# Side-chain edits in a minibinder against an HTH hxlR-type domain-containing protein

Target, an HTH hxlR-type domain-containing protein: MTEGLQPGRVEPGARYDVFHTDCLARDMVDHVTSRWGIWVLIALRRNDLRFYELRESIQGISEKMLAQTLRVLVEDGLVWREVEPTTPPRVTYGLSEFGRDIGEPLTELFDRITRRLAPFDTA

Starting minibinder: DEELKKEIKYYEEDFRADQLIFMSIVKKYENGGSDDDEDNPFSSSRKITPEEMEEVKKEYSELFKIYEKGYEEMVKQL

A model of the two together, with the target as the first chain:
Amino acid sequence: MTEGLQPGRVEPGARYDVFHTDCLARDMVDHVTSRWGIWVLIALRRNDLRFYELRESIQGISEKMLAQTLRVLVEDGLVWREVEPTTPPRVTYGLSEFGRDIGEPLTELFDRITRRLAPFDTA
Amino acid sequence: DEELKKEIKYYEEDFRADQLIFMSIVKKYENGGSDDDEDNPFSSSRKITPEEMEEVKKEYSELFKIYEKGYEEMVKQL
């Protein structure tokens, strides 16, 4: 079992090179750049939100896709989910500290795209 | 009361959202993660252990009871 317990002797370049299928960050990158993951992270950067608030904010997302997106982002540790056990219960989503770190460059990406398009929208 | 009807609708969405989340976890567990779409970046390769699945079942069972009770109380106010 010593071979299976060998700490940190994996080649660092391969583990953190996004072009390799064995990159440890690959799943996370896929999640945060996904069709809906980006918009959830950007929306939550503005406010902590309930499910319906996210659905109303992100036009075009279905309830199923939003639920799946939230599940994955919570598992990733980017989004927290808090249940207040009142009657009725209140479930709120928000960004973890890690989620805010990731959300910042995603918001900048969106802003850069918007700025490039703004000359065509100038009155 | 239109405001109460709106709140019931939003509550139903929260309830349905948690039902959908639970169902996706169950499907992943039952298929050993094989319901992953290889081209869908929302697919997760992480497998759910039997212990984790039991915790999930307990958590959602209690949550669904709370939702059902709250829903019944809200509808009675109509």
């Amino acid at each position: 079992m010593t071979e299976g317990l060998q700490p940190g002797r994996v080649e660092p370049g391969a583990r953190y090179d996004v072009f390799h299928t064995d990159c440890l960050a690959r799943d996370m990158v896929d999640h945060v750049t996904s069709r809906w993951g980006i918009w959830v992270l950007i929306a939550l950067r503005r406010n902590d939100l309930r499910f319906y608030e996210l659905r109303e904010s992100i036009q075009g997302i279905s309830e199923k896709m939003l639920a799946q997106t939230l599940r994955v982002l919570v598992e990733d540790g980017l989004v927290w989910r808090e249940v207040e056990p009142t009657t009725p219960p209140r479930v709120t989503y928000g960004l973890s500290e890690f989620g805010r770190d990731i959300g910042e460059p995603l918001t900048e990406l969106f802003d850069r795209i918007t700025r490039r398009l703004a000359p065509f929208d100038t009155a | 009361d239109e405001e109460l009807k709106k709140e019931i609708k939003y509550y139903e969405e929260d309830f349905r959202a948690d039902q959908l989340i639970f169902m996706s976890i169950v499907k992943k567990y039952e298929n050993g993660g094989s319901d992953d779409d290889e081209d869908n970046p929302f697919s997760s390769s992480r497998k759910i252990t039997p212990e984790e699945m039991e915790e999930v079942k307990k958590e959602y069972s209690e949550l669904f009871k709370i939702y059902e009770k709250g829903y019944e109380e809200m509808v009675k106010q109509l």

All structures and outcomes described here came from computation, and none was measured in an experiment.

## The start of helix 1 and the end of helix 2

The first candidate changed glutamate 7 to aspartate in the binder's first helix, and predicted binding was essentially unchanged. Glu7 had formed a salt bridge with the target's Arg50. Aspartate, with the same charge but a shorter reach, found no lasting partner. New contacts appeared elsewhere, at the target's Lys64 and Gln68, so the bridge was either dispensable or compensated. The starting design remained the parent sequence, the one on which further edits were made.

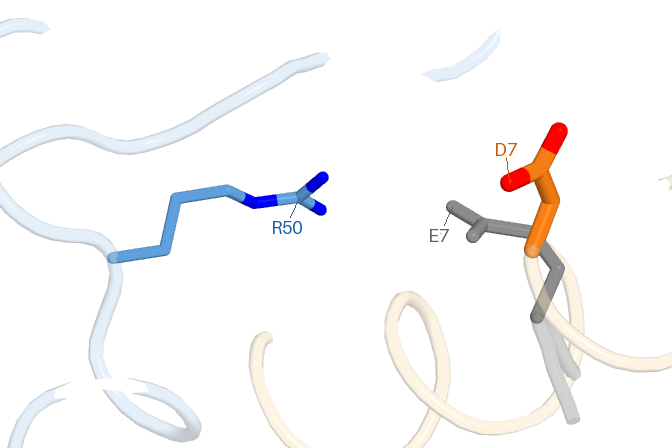
Glutamate 7 to aspartate, with the old side chain in gray, the new one in orange and the target's Arg50 in blue. Here and below, any dashes link polar atoms that lie close in one sampled model; the text goes by what most predictions agree on, which may be fewer bonds.

Changing glutamate 73 to tyrosine, near the end of helix 2, also left predicted binding about the same. The glutamate had only grazed the target's Thr87, and the aromatic ring, despite its larger surface, did not settle against the target.

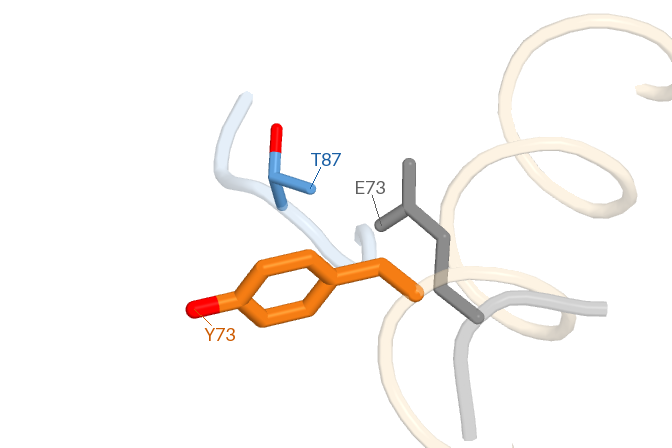
Glutamate 73 to tyrosine, shown with the target's Thr87.

One helical turn earlier, lysine 69 to serine made no appreciable difference to predicted binding. The lysine's faint contact with the target's Thr87 disappeared, while the binder's Glu13 came to rest against the target's Phe51. The long, positive side chain seemed to have contributed little.

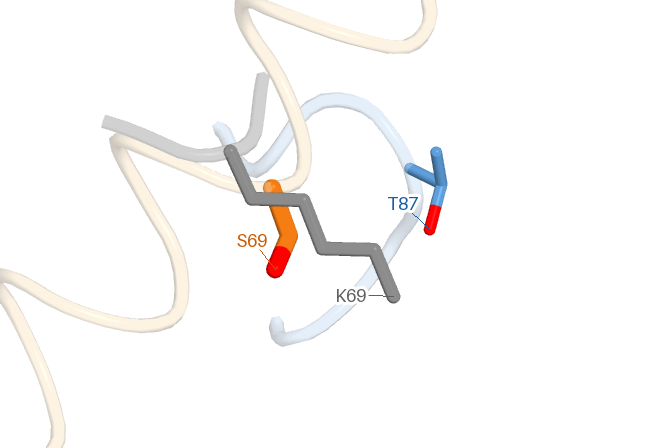
Lysine 69 to serine, with the target's Thr87 alongside.

With glutamate 73 to serine, predicted binding was again unchanged. Serine made no persistent contact where glutamate had brushed the target's Thr87. That both a large and a small replacement were tolerated suggested a position on the margin of the interface.

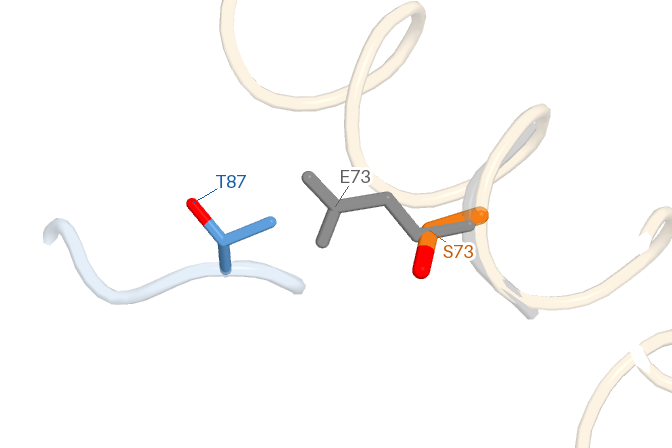
Glutamate 73 to serine, drawn with the target's Thr87.

## The middle of helix 1

The next candidate carried serine 24 to aspartate, and its predicted binding stayed level with that of the parent sequence. Serine had scarcely reached the target's Arg71. Aspartate lay against that arginine, formed a salt bridge with it and hydrogen-bonded to the target's Gln68. Charged groups must shed water to pair up, a cost that may have cancelled the gain.

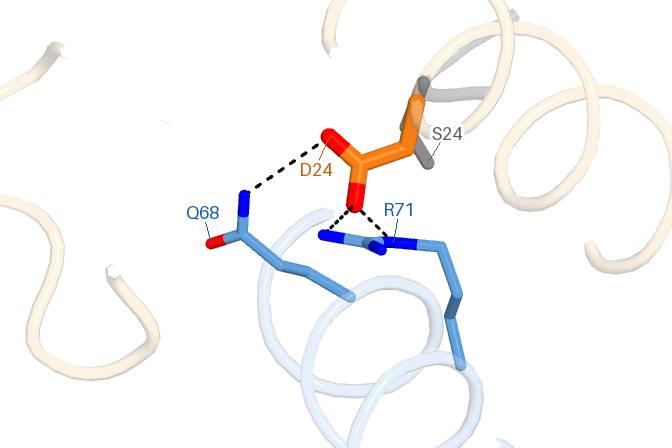
Serine 24 to aspartate, with the target's Gln68 and Arg71.

Alanine 17 to leucine reduced predicted binding. The alanine's methyl group had sat against Phe51, on a helix of the target, and with leucine the binder could no longer be placed reliably. Leucine ordinarily suits an aromatic neighbour, so lack of room was the likelier problem.

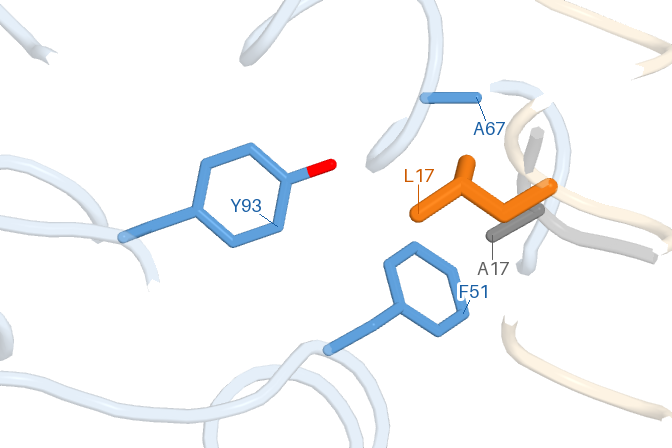
Alanine 17 to leucine, among the target's Phe51, Ala67 and Tyr93.

Predicted binding was also reduced by alanine 17 to tyrosine. A ring might in principle have stacked on the target's Phe51, but no dependable arrangement of the complex emerged. This was consistent with a space too tight for bulky groups, aliphatic or aromatic, and the parent sequence kept its alanine.

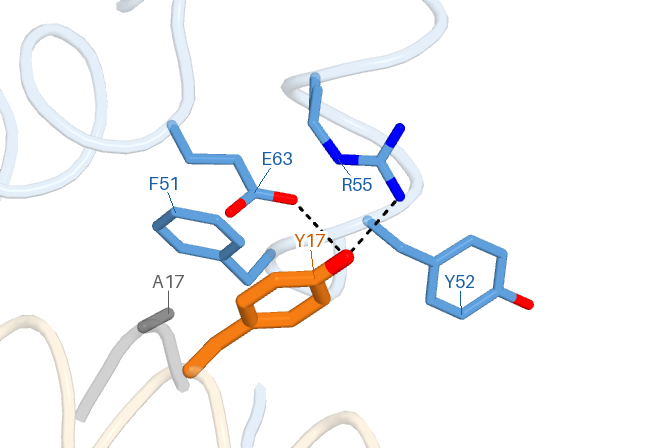
Alanine 17 to tyrosine, with the target's Phe51, Tyr52, Arg55 and Glu63.

## The rim near the target's Thr87 and Pro88

Back on helix 2, glutamate 73 to histidine left predicted binding where it was. The histidine ring leaned on the target's Thr87, which glutamate had only skimmed, and the binder's Glu13 picked up a contact with the target's Phe51. Even a closer fit at this edge apparently counted for little.

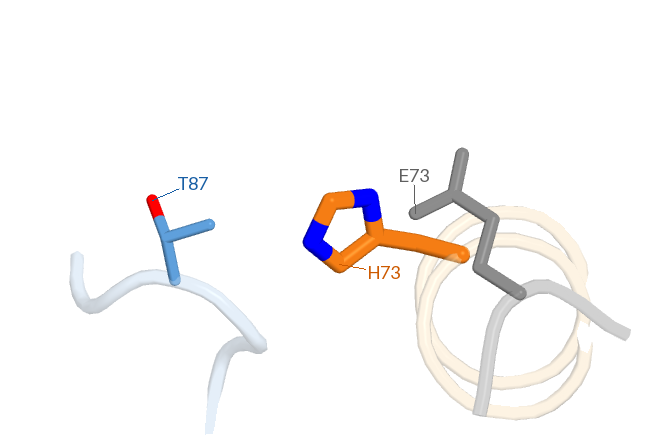
Glutamate 73 to histidine, beside the target's Thr87.

In helix 1, glutamate 7 to threonine had no clear effect on predicted binding. The salt bridge to the target's Arg50 gave way to a glancing contact with its Pro88. Both replacements at position 7 had removed the bridge without penalty, which argued that the interface did not depend on it.

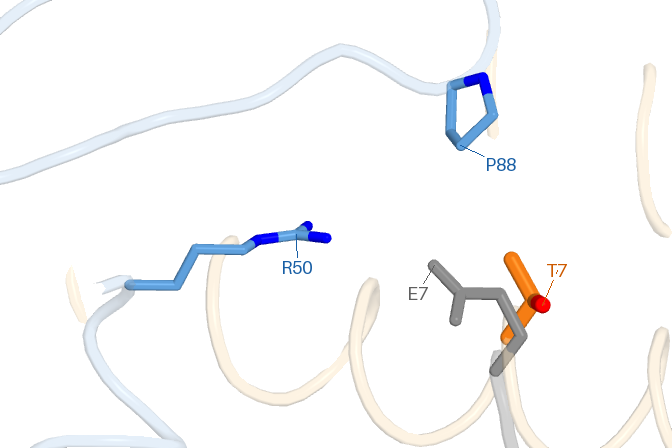
Glutamate 7 to threonine, with the target's Arg50 and Pro88.

## The target-facing side of helix 1

Aspartate 18 to glutamate improved predicted binding, and this candidate became the parent sequence. Aspartate had already formed a salt bridge with Arg81, on a strand of the target. Glutamate kept it, while also lying against the target's Val91 and hydrogen-bonding to its Tyr93. The extra methylene probably let the side chain reach further across the strands. Nearby, the binder's Asp14 gained a hydrogen bond to the backbone of the target's Tyr52.

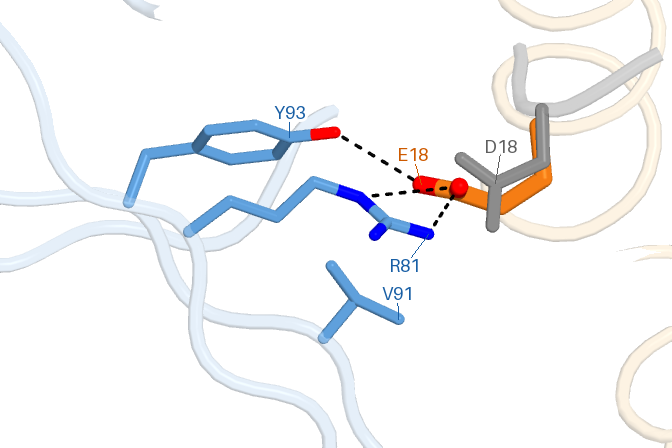
Aspartate 18 to glutamate, with the target's Arg81, Val91 and Tyr93.

On that background, alanine 17 to glutamate sharply reduced predicted binding. Where alanine had fitted against the target's Phe51, glutamate left the binder's placement uncertain. Crowding was again a plausible cause, perhaps compounded by forcing a charge against a nonpolar surface.

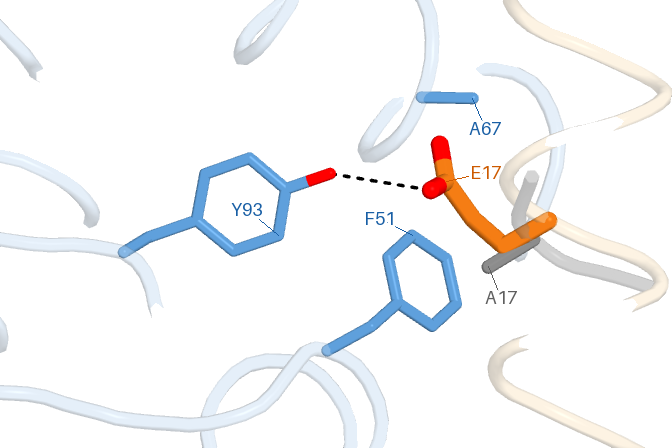
Alanine 17 to glutamate, among the target's Phe51, Ala67 and Tyr93.

Predicted binding was improved by tyrosine 10 to asparagine, and the edit was carried forward. Both side chains rested against the target's Tyr52, so the local contacts did not explain the gain. The binder's Glu59 recovered a salt bridge to the target's Arg81 that had been present in the starting design, which may have reflected a small adjustment in how the helices sat.

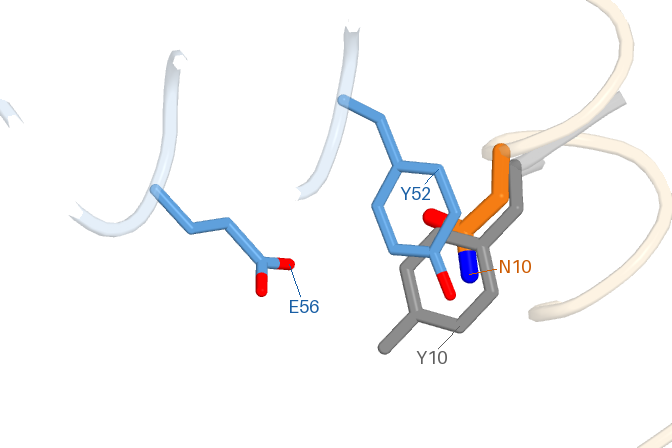
Tyrosine 10 to asparagine, with the target's Tyr52 and Glu56.

The candidate with glutamate 13 to isoleucine roughly matched the parent sequence in predicted binding. Isoleucine preserved the packing against the target's Phe51 and Tyr52. It gave up a salt bridge to the target's Arg55, but also removed a negative charge from beside its Glu63. Meanwhile the binder's Arg16 ended up close to the similarly charged Arg55. The electrostatic gains and losses may have balanced, and Glu13 was retained.

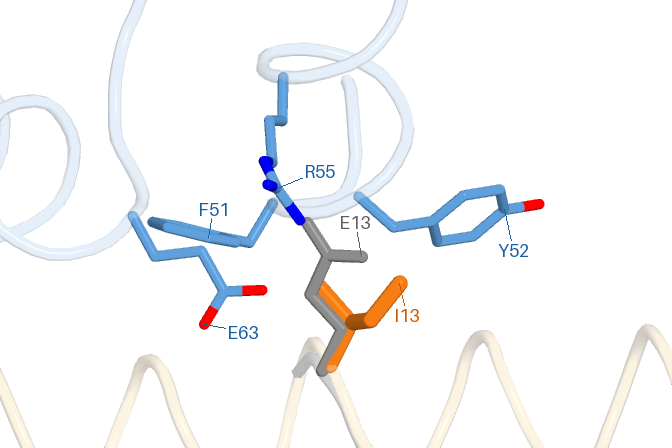
Glutamate 13 to isoleucine, with the target's Phe51, Tyr52, Arg55 and Glu63.

Changing isoleucine 21 to alanine greatly reduced predicted binding. Isoleucine had covered Ala67 on a target helix, and without it the modelling found no convincing bound position. A residue as small as Ala67 leaves room for a large nonpolar partner, and a methyl group presumably could not fill that space.

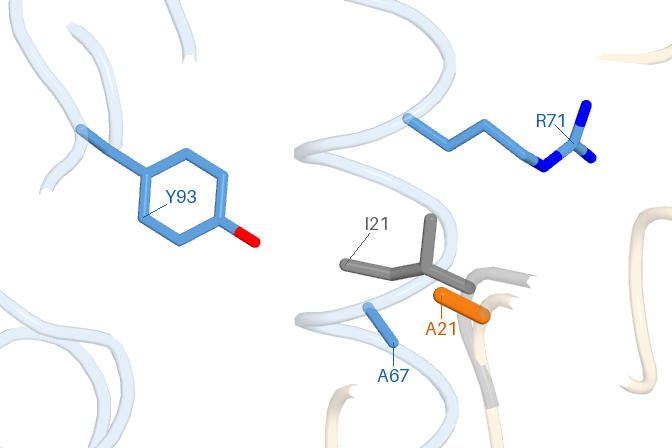
Isoleucine 21 to alanine, with the target's Ala67, Arg71 and Tyr93.

Alanine 17 to glycine greatly improved predicted binding and joined the parent sequence. Glycine made only light contact with the target's Phe51 and Ala67, but the surrounding interface shifted. The binder's Ile21 reached the target's Leu70, Glu13 lay against the target's Arg55, and Tyr67 hydrogen-bonded to the backbone of the target's Val91. In exchange, the binder's Tyr11, Glu13 and Leu20 lost their packing with the target's Pro89, Phe51 and Ala67, respectively.

Glycine usually destabilizes a helix, but here removing the methyl group probably let helix 1 seat more closely. That reading also fitted the losses with leucine, tyrosine and glutamate.

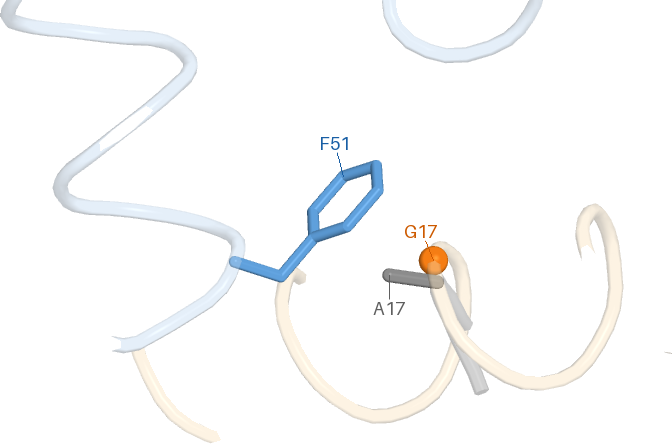
Alanine 17 to glycine, opposite the target's Phe51.

## The flanks of helix 1 and the connecting loop

Leucine 20 to aspartate left predicted binding essentially unchanged. Leucine had rested on the target's Glu63, whereas aspartate put a like charge beside it. Elsewhere, the binder's Ser45 gained a hydrogen bond to the target's Asp27. The contacts did not clearly explain this tolerance, though water may have screened the repulsion.

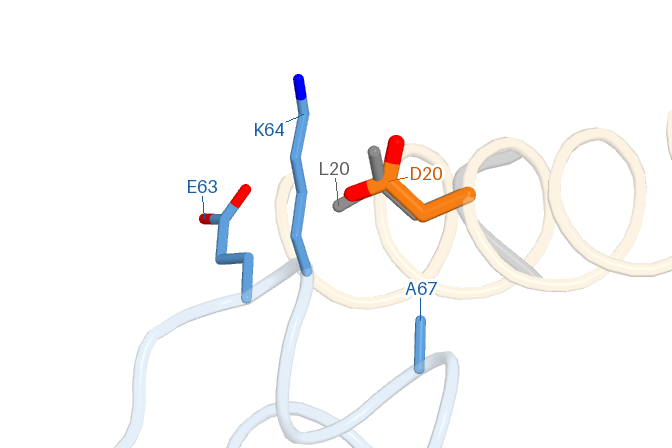
Leucine 20 to aspartate, with the target's Glu63, Lys64 and Ala67.

In the loop between the binder's helices, asparagine 40 to leucine was neutral for predicted binding. Asparagine had no consistent partner, while leucine settled against the target's Gln68. A nonpolar contact made from a presumably mobile loop onto a polar residue may have been too loose to matter.

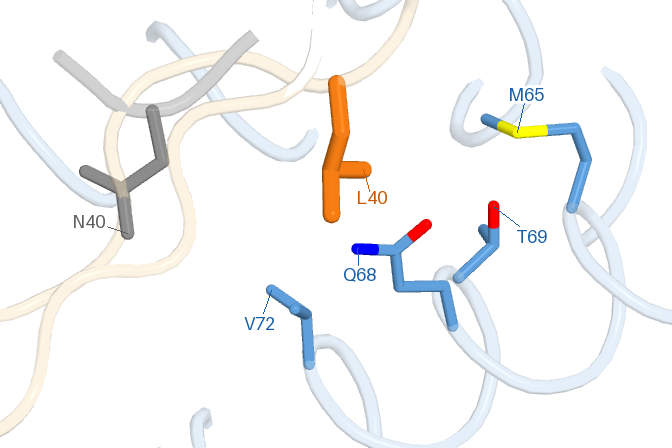
Asparagine 40 to leucine, with the old binder laid onto the new pose and the target's Met65, Gln68, Thr69 and Val72 drawn.

After asparagine 10 to tryptophan, predicted binding was about the same, and the parent sequence stood. By this stage Asn10 both touched and hydrogen-bonded to the target's Tyr52, and tryptophan kept only the packing. Since so large a ring was tolerated, the earlier advantage of asparagine over tyrosine could not simply be put down to size.

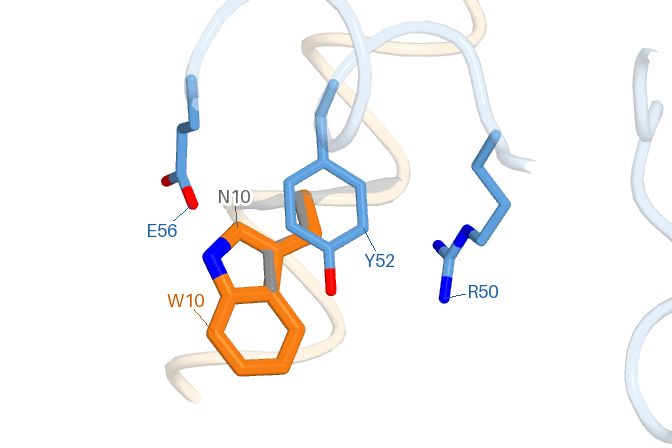
Asparagine 10 to tryptophan, with the target's Arg50, Tyr52 and Glu56.

## The interface as a whole

The best design combined aspartate 18 to glutamate, tyrosine 10 to asparagine and alanine 17 to glycine. Its predicted binding was greatly improved over the start, and its interface was modelled with confidence.

Final sequence: DEELKKEIKNYEEDFRGEQLIFMSIVKKYENGGSDDDEDNPFSSSRKITPEEMEEVKKEYSELFKIYEKGYEEMVKQL

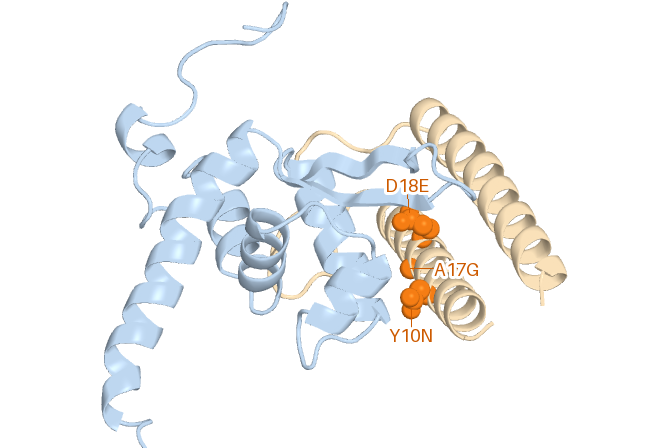
The final complex, with the target in pale blue, the binder in pale orange and the side chains that differ from the start as orange spheres.

The predictions favored a binder built around positions 17, 18 and 21 of helix 1. Position 17 did best as glycine, leaving room for the target's Phe51. Position 18 preferred an acid long enough to engage the target's Arg81, Val91 and Tyr93 together. Position 21 called for a substantial hydrophobic side chain over the target's Ala67 and Leu70. At position 10, facing the target's Tyr52, asparagine outperformed tyrosine, and tryptophan did about as well as asparagine.

The binder's Asp14 and Arg16 supplied further salt bridges, and its Leu63, Ile66, Tyr67 and Met74 covered the target's Pro88, Pro89 and Val91, although their importance went untested. The edits at binder positions 7, 13, 20, 24, 40, 69 and 73 made little difference, even when they added contacts. What the predictions argued against was adding bulk at position 17, charged or not, and removing it from position 21.